# Mutating a nanobody against a Prochlorococcus DUF3067 protein

The target is a DUF3067 domain-containing protein from Prochlorococcus, possibly just one domain of it. The binder is a 119-residue nanobody, numbered sequentially rather than by an antibody scheme.

Target: MKPLVVDEIIHYLIHRWGKKYDFRLFKRGKYLYFQMMWGFLGQESFPLNEVEYKKSIADKIEILNRCGYSDEVREWLKKVNSRPRLGRAVSLQLNINERMKEFLI

Starting nanobody: QVKLQESGGGLVQPGESLTLSCAVSVRLGLIDALGWYRQAPGKQREMVASILSEDSQFYLDSVKGRFTVSRDNTKNTVKLQMNSLKPEDTAIYYCNAQKLGPFDIDQYWGQGTQVTVSS

Folding the sequences together gives this model.
């Protein structure tokens, strides 16, 4: 399983859409969500600078790599057929696996 | 480390409204998901509302149309507007933040604020 790298994600976004869209990684219920949001780096209201944005992506893909989701994420990116739009993110729902540590209260 | 502090709970009658507020110790842009959970006596803690951005929210089915979650990135606050309150809404309400750690998604919780709706 080839690990994800930050530059491949950013290159994909630029090549496909011309925008460095935001991603979120969060748990809800029994699932993990990796979600491409409509906000992007350089947008006036966007809260992160470039260094913070790259670190945010790196932290997310580190978790995805360590938990064995890298192939699933790549296949999903190939299948995405439309950009995120205001109020309509593009989401990947992942089953929480044995590698994924879970803190639910 | 993220610190969360809730406020705005209290005792109200059915049909009344409350606004809960959560002060967050870091910029909200550093947090992947924010939200509100509640726990009634003898029950498991349940997600009431989650917010990813000003335009991306999720709600427990039983509160849809009555509760609204919002965030203020300038003030670093998350709010829960609770309208048309029912006795079934009685619980301790907790603010929650999900922020990436080195090996997992870290969960941060406030101490909770009591909401009591008279029966």
């Amino acid at each position: 399983m080839k690990p994800l790298v930050v530059d491949e994600i950013i290159h994909y976004l630029i090549h496909r859409w011309g925008k460095k869209y935001d991603f979120r990684l969060f748990k809800r219920g029994k699932y993990l969500y990796f979600q491409m949001m409509w906000g992007f780096l350089g947008q006036e209201s966007f809260p992160l600078n470039e260094v913070e944005y790259k670190k945010s992506i790196a932290d997310k893909i580190e978790i995805l790599n360590r938990c064995g989701y890298s192939d699933e994420v790549r296949e999903w990116l190939k299948k995405v057929n439309s950009r995120p739009r205001l109020g309509r993110a593009v989401s990947l729902q992942l089953n929480i696996n044995e590698r994924m540590k879970e803190f639910l209260i | 480390q993220v610190k969360l502090q809730e406020s705005g709970g209290g005792l109200v009658q059915p049909g009344e409204s409350l606004t809960l507020s959560c002060a967050v110790s870091v910029r909200l842009g550093l947090i992947d998901a924010l939200g509100w959970y509640r726990q009634a006596p003898g029950k498991q803690r349940e997600m009431v509302a989650s917010i990813l951005s000003e335009d991306s929210q999720f709600y427990l089915d039983s509160v849809k149309g009555r509760f609204t979650v919002s965030r203020d990135n300038t003030k670093n606050t998350v709010k829960l507007q609770m309208n048309s309150l029912k006795p079934e809404d009685t619980a301790i309400y907790y603010c929650n933040a999900q922020k990436l750690g080195p090996f997992d998604i870290d969960q941060y919780w406030g101490q909770g604020t009591q909401v009591t709706v008279s029966s």

The site centers on the target's strand from Arg24 to Arg28, flanked by Trp38 and a helix bearing Lys60 and Ile63. All structures and binding changes here are computed, with no measurement to confirm them. Mutations are always in the nanobody, and each variant is made from, and compared with, the best design so far.

## Leu100→Trp

Leu100 in CDR3 rests against the target's Leu25, Lys60 and Ile63. With tryptophan there, predicted binding weakens sharply. No reliable pose emerges, perhaps because the indole is too bulky.

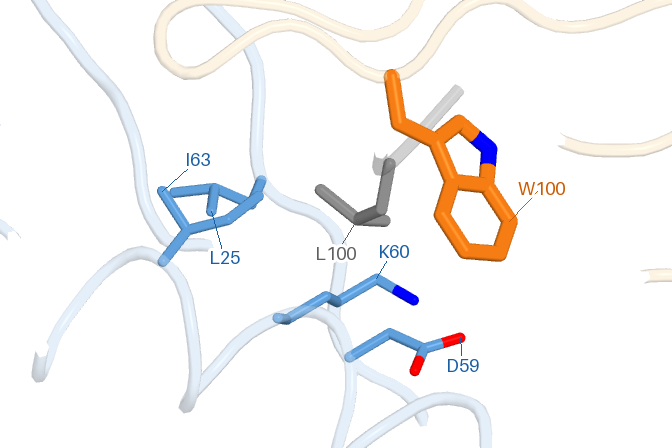
Leu100→Trp near target Leu25, Lys60 and Ile63, with the old side chain gray, the new one orange and target residues blue. Throughout, dashed lines are the polar contacts of just the one model drawn; the text goes by what most predictions agree on, which may be fewer bonds.

## Gly29→Arg, Asp32→Leu, Ser53→Gly

Asp32 in CDR1 hydrogen-bonds to the target's Arg24 and Leu25 and salt-bridges Lys60, while Gly29 and Ser53 only graze the target. This variant is predicted to be a much looser binder. It docks differently, with Leu32 on target Ile63 and Phe103. Losing the carboxylate is a plausible cause, though not isolated.

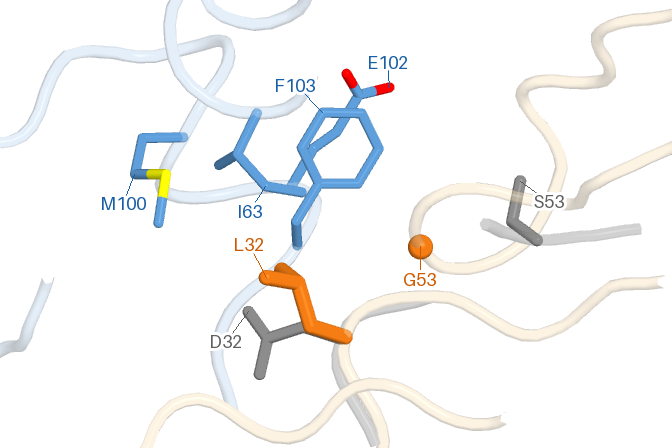
Asp32→Leu and Ser53→Gly near target Ile63 and Phe103, with the old binder laid onto the new pose.

## Leu52→Phe, Phe58→Ser, Ile105→Val

In CDR2, Leu52 touches target Phe26 and Met37, and Phe58 touches Arg28. CDR3's Ile105 lies on target Leu25 through Lys27 and Met100. If these mutations go in, the target should find a far looser partner. The modelled pose changes, putting Phe52 in a hydrophobic patch around target Leu25 and Leu32 and leaving Ser58 without a steady contact.

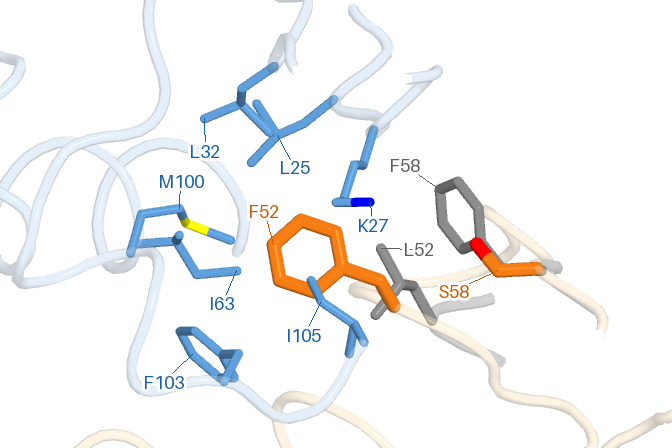
Leu52→Phe and Phe58→Ser near target Leu25, Leu32 and Ile63, with the old binder laid onto the new pose.

## Arg27→Tyr, Gly29→Ile, Phe103→Tyr

The nanobody's Arg27 bonds to the target's Pro47 backbone and Glu52, Gly29 brushes Pro47 and Leu48, and Phe103 leans on Arg66. With these mutations, computed binding drops steeply. The complex cannot be placed reliably, and the salt bridge that tyrosine cannot make is only one suspect.

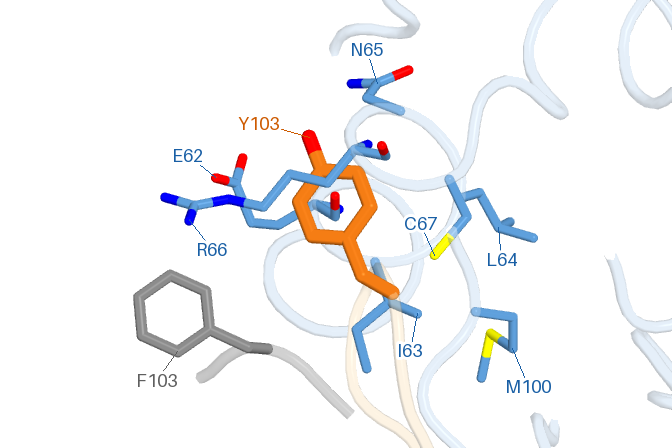
Phe103→Tyr near target Ile63 and Arg66, laid onto the earlier pose.

## Leu52→Gln, Phe103→Tyr, Ile105→Tyr

All three are hydrophobic contacts, with Leu52 and Ile105 sharing target Phe26 and Phe103 meeting target Arg66. The resulting nanobody is predicted to bind far more loosely. No convincing pose forms, possibly because polar groups replace greasy surfaces.

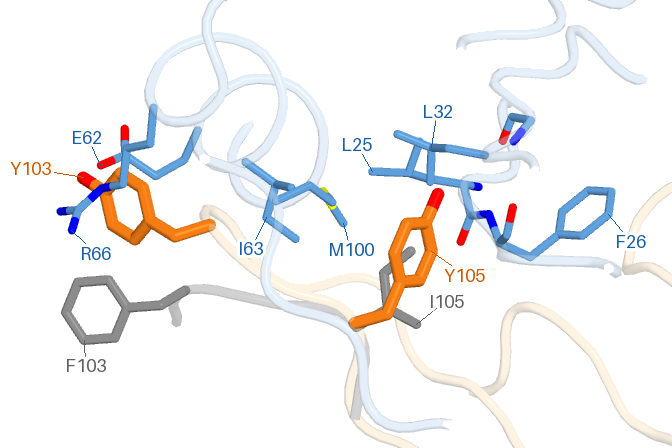
Ile105→Tyr and Phe103→Tyr near target Leu25, Phe26 and Arg66, laid onto the earlier pose.

## Gln98→Arg

Gln98 in CDR3 sits on target Phe26 and Lys27 and hydrogen-bonds to the Lys27 backbone. Put arginine here and the target is expected to find a much weaker partner. The nanobody repositions, with Arg98 bonding to the backbone of target Ile105. A longer, positive side chain probably fits poorly beside Lys27.

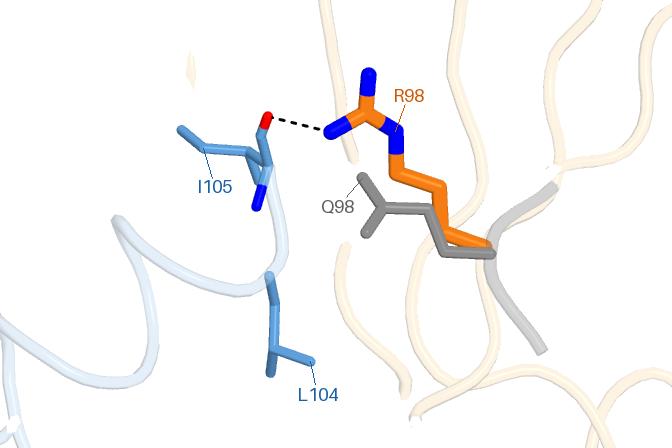
Gln98→Arg near target Leu104 and Ile105, with the old binder laid onto the new pose.

## Ser53→Ile

Ser53 in CDR2 just skims target Met37 and Trp38. With isoleucine, predicted binding falls a long way. The pose becomes uncertain, so this light contact may leave no room for a branched side chain.

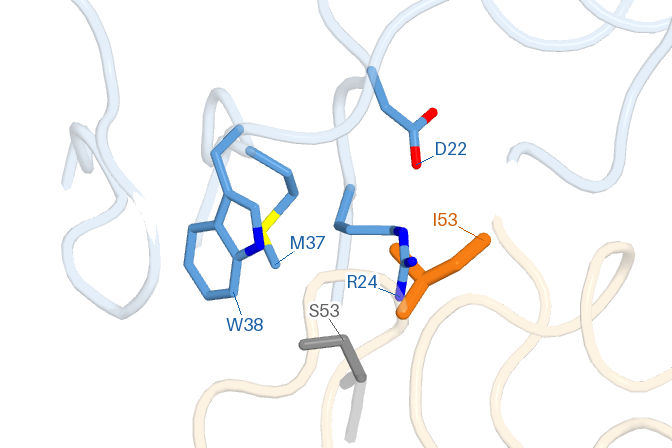
Ser53→Ile near target Met37 and Trp38, laid onto the earlier pose.

## Ser56→Ile, Gln98→Glu, Asp104→Trp

Ser56 touches target Trp38, while Gln98 and Asp104 both engage target Lys27, the latter through a salt bridge. This combination is modelled as a much looser binder. With no trustworthy pose, contacts cannot explain the loss.

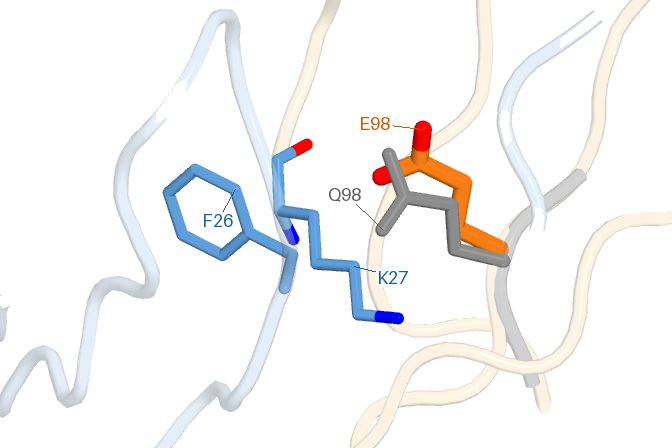
Gln98→Glu near target Phe26 and Lys27, laid onto the earlier pose.

## Asp55→Tyr, Leu100→Ser, Phe103→Trp

Asp55 in CDR2 lies against target Trp38 and Leu86, Leu100 against Leu25, Lys60 and Ile63, and Phe103 against Arg66. If these mutations go in, the target is predicted to find a far tighter partner. All three are carried forward.

Tyr55 covers target Trp38, Leu86 and now Gly87, Ser100 hydrogen-bonds to Lys60, and Trp103 stays on Arg66. The nanobody's Ser53 also replaces Ser56 against target Trp38. An aromatic ring plausibly suits that nonpolar patch better than a carboxylate, but no single mutation can take the credit.

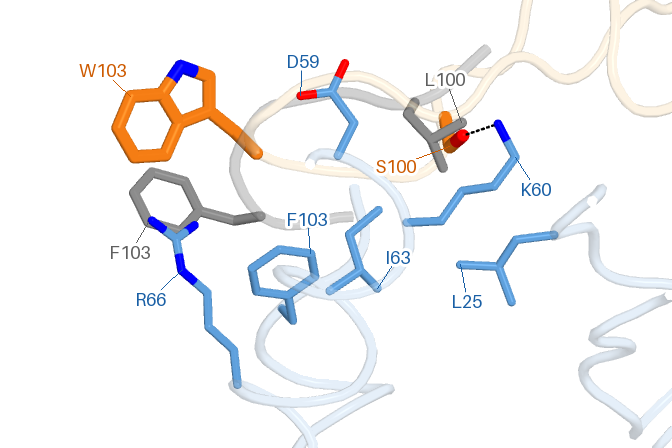
Leu100→Ser and Phe103→Trp near target Lys60, Ile63 and Arg66.

## Gly29→Lys, Ser50→Phe, Ser100→Ile

Gly29 grazes target Pro47, Ser50 has no lasting contact, and Ser100 bonds to target Lys60. With these mutations, predicted binding weakens greatly. No dependable pose is found, and crowding is possible since every side chain grows.

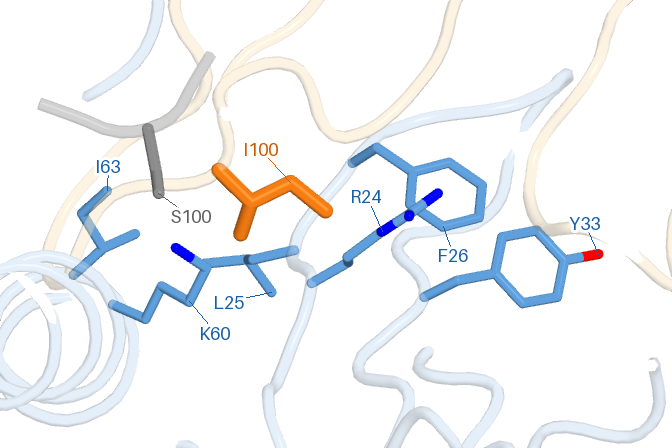
Ser100→Ile near target Leu25, Lys60 and Ile63, laid onto the earlier pose.

## Gly101→Arg

Gly101 in CDR3 lightly contacts target Asp59 and Ile63. The arginine variant is predicted to be a looser binder. Arg101 stays just as peripheral, making no salt bridge with Asp59, and the nanobody's Asp32 stops packing on target Arg24. The loop may need glycine's flexibility.

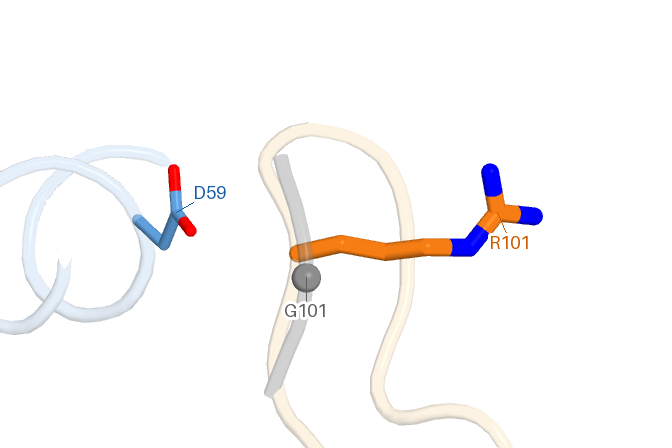
Gly101→Arg beside target Asp59.

## Ile31→Thr

Ile31 in CDR1 makes only glancing contact with target Arg24. Swap in threonine and the target should find a much looser partner. The model settles on no clear pose. So faint a contact doesn't explain this, though Ile31 may support its own loop.

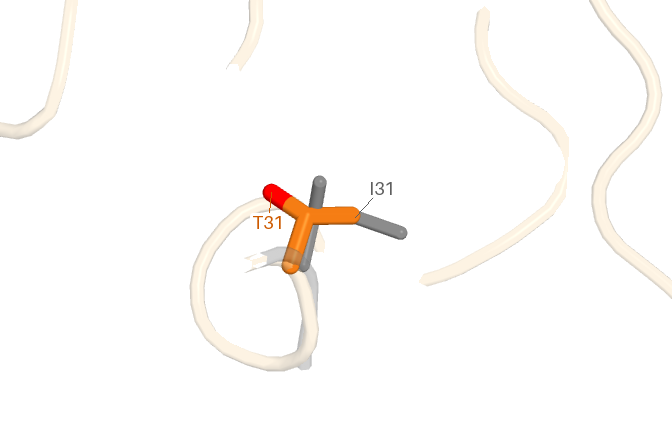
Ile31→Thr laid onto the earlier pose, with no target residue close enough to draw.

## Asp104→Val

In the best design so far, Asp104 rests on the target's Phe103 and Leu104. With valine, predicted binding weakens. Val104 meets target Phe103 and Ile105, and the nanobody's Ile105 gains a backbone hydrogen bond to target Phe103. These seemingly favorable contacts leave the loss unexplained.

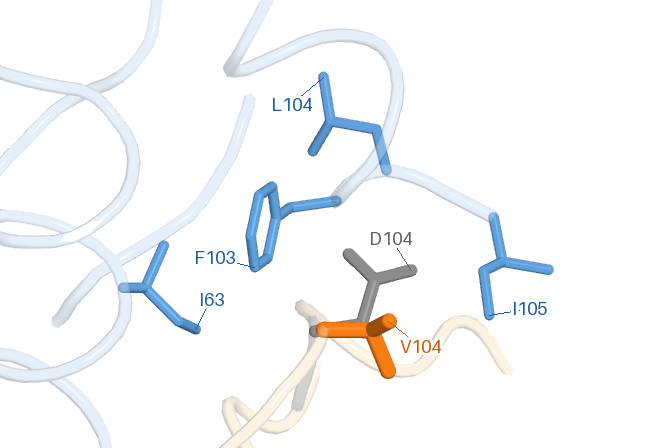
Asp104→Val near target Phe103, Leu104 and Ile105.

## Gly101→Phe, Pro102→Leu, Trp103→Gly

In this CDR3 stretch, Gly101 and Pro102 face target Asp59, and Trp103 lies on target Arg66. The variant is computed to bind much more loosely. Phe101 and Leu102 hardly reach the target, Gly103 makes a backbone bond to Arg66, and Ser100 loses its bond to Lys60. Moving glycine and removing proline likely reshapes the loop.

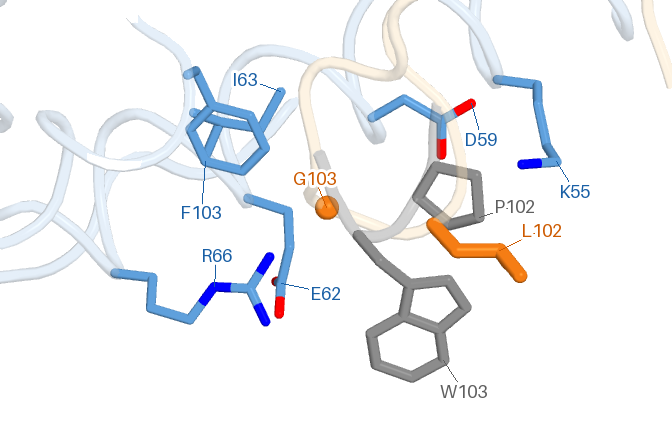
Trp103→Gly and Pro102→Leu near target Asp59, Ile63 and Arg66.

## Tyr55→Lys, Ser100→Asp, Asp104→Leu

Tyr55 covers the target's Trp38 patch, Ser100 bonds to its Lys60, and Asp104 touches its Phe103 and Leu104. With these in place, the target is expected to find a far weaker partner. No credible pose results, even though Asp100 could in principle pair with Lys60.

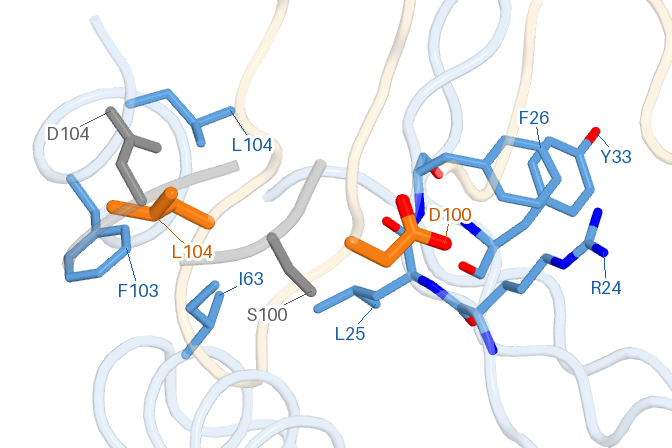
Asp104→Leu and Ser100→Asp near target Leu25, Ile63 and Phe103, laid onto the earlier pose.

## Asp104→Gly

Asp104 again starts against target Phe103 and Leu104. With glycine, predicted binding improves, and the mutation is carried forward.

Gly104 itself scarcely touches the target, but the nanobody's Ile105 gains backbone-to-backbone hydrogen bonds with target Phe103 and Ile105. Ser100 now packs on target Lys60 instead of bonding to it. Valine gave one of those backbone bonds yet fared worse, so having no side chain probably lets the chains pair more comfortably.

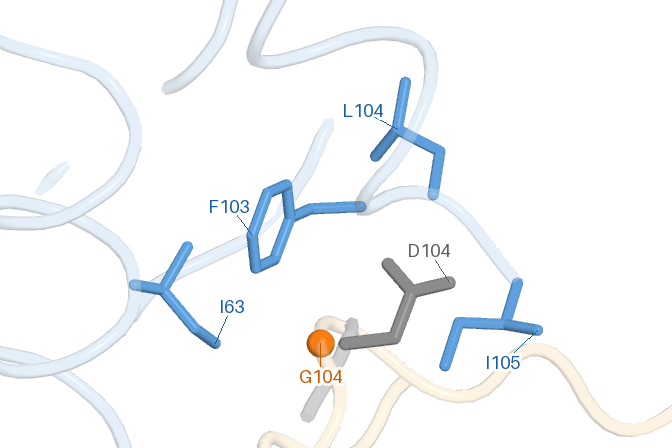
Asp104→Gly near target Ile63, Phe103, Leu104 and Ile105.

## Asp32→His, Ala33→Gly, Ile105→Leu

Asp32 grips target Arg24, Leu25 and Lys60, Ala33 sits on Phe26, and Ile105 nestles among Leu25, Met100 and Leu104. This variant is predicted to be a far looser binder. His32 loses the hydrogen bonds and salt bridge, and Gly33 barely reaches Phe26. Leu105 keeps its backbone pairing but leaves Leu25 and Met100 for Phe26. Any of these losses could contribute.

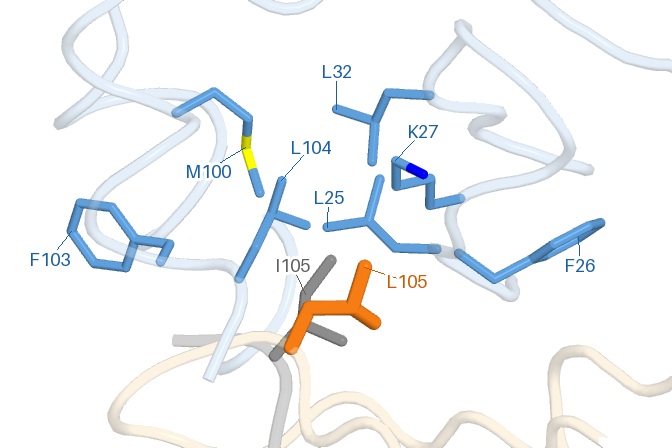
Ile105→Leu near target Leu25, Phe26, Met100 and Leu104.

## Gln98→Asp, Trp103→Val, Gly104→Ile

Gln98 holds target Phe26 and Lys27, while Trp103 and Gly104 now only brush the target's C-terminal tail. Introduce these mutations and the target should find a much looser partner. Asp98 keeps the backbone bond to Lys27 but no longer packs on it, and Val103 makes little contact. Ile104 presses on target Phe103 and Ile105, possibly undoing glycine's benefit.

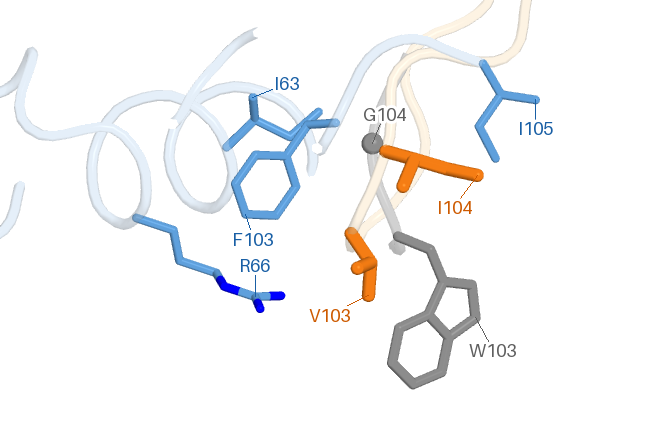
Gly104→Ile and Trp103→Val near target Ile63, Phe103 and Ile105.

## Ser100→Arg

Ser100 lies against target Lys60. With arginine, predicted binding drops sharply. No reliable pose remains. As with tryptophan, bulk may be the problem, here compounded by a positive charge beside lysine.

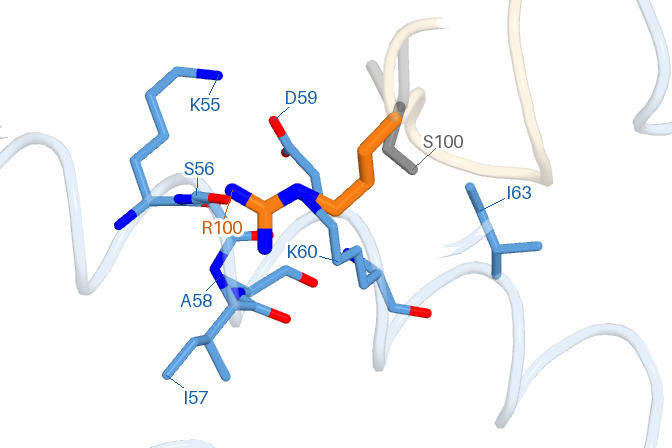
Ser100→Arg near target Asp59, Lys60 and Ile63, laid onto the earlier pose.

## What this target wants from a binder

The best design overall carries Asp55→Tyr, Leu100→Ser, Phe103→Trp and Asp104→Gly. It is predicted to bind far better than the start, with a confidently modelled interface.

Final nanobody: QVKLQESGGGLVQPGESLTLSCAVSVRLGLIDALGWYRQAPGKQREMVASILSEYSQFYLDSVKGRFTVSRDNTKNTVKLQMNSLKPEDTAIYYCNAQKSGPWGIDQYWGQGTQVTVSS

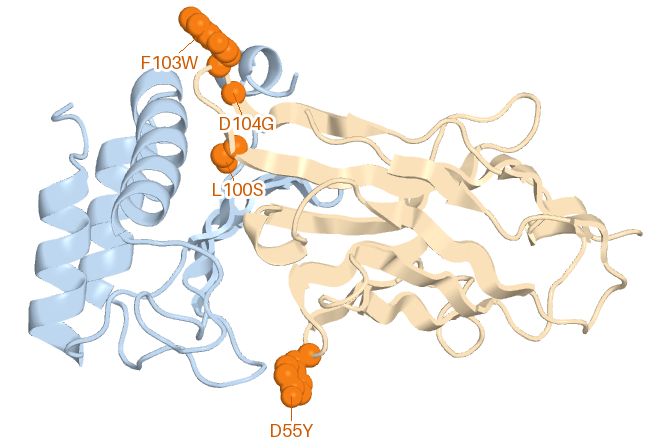
The final complex, with the target pale blue, the binder pale orange and the changed side chains as orange spheres.

The predictions favor keeping the nanobody's hold on the target's Arg24–Arg28 strand. That means an acidic Asp32 reaching target Lys60, a neutral Gln98 bonding to the Lys27 backbone, Ala33 and Leu52 on Phe26, and Met47 and Phe58 on Arg28. Of these, only Gln98 is tested alone.

They also favor a flexible CDR3, with glycine at 101 and 104 and a hydrophobic Ile105 whose backbone pairs with the target's tail. An aromatic Tyr55 on the target's Trp38 patch, a small Ser100 and Trp103 are supported only as a set.

They disfavor arginine at nanobody positions 98, 100 and 101, tryptophan at 100, and branched side chains at 53 and 104. Even residues with little target contact, such as Ile31, are not safe to assume replaceable.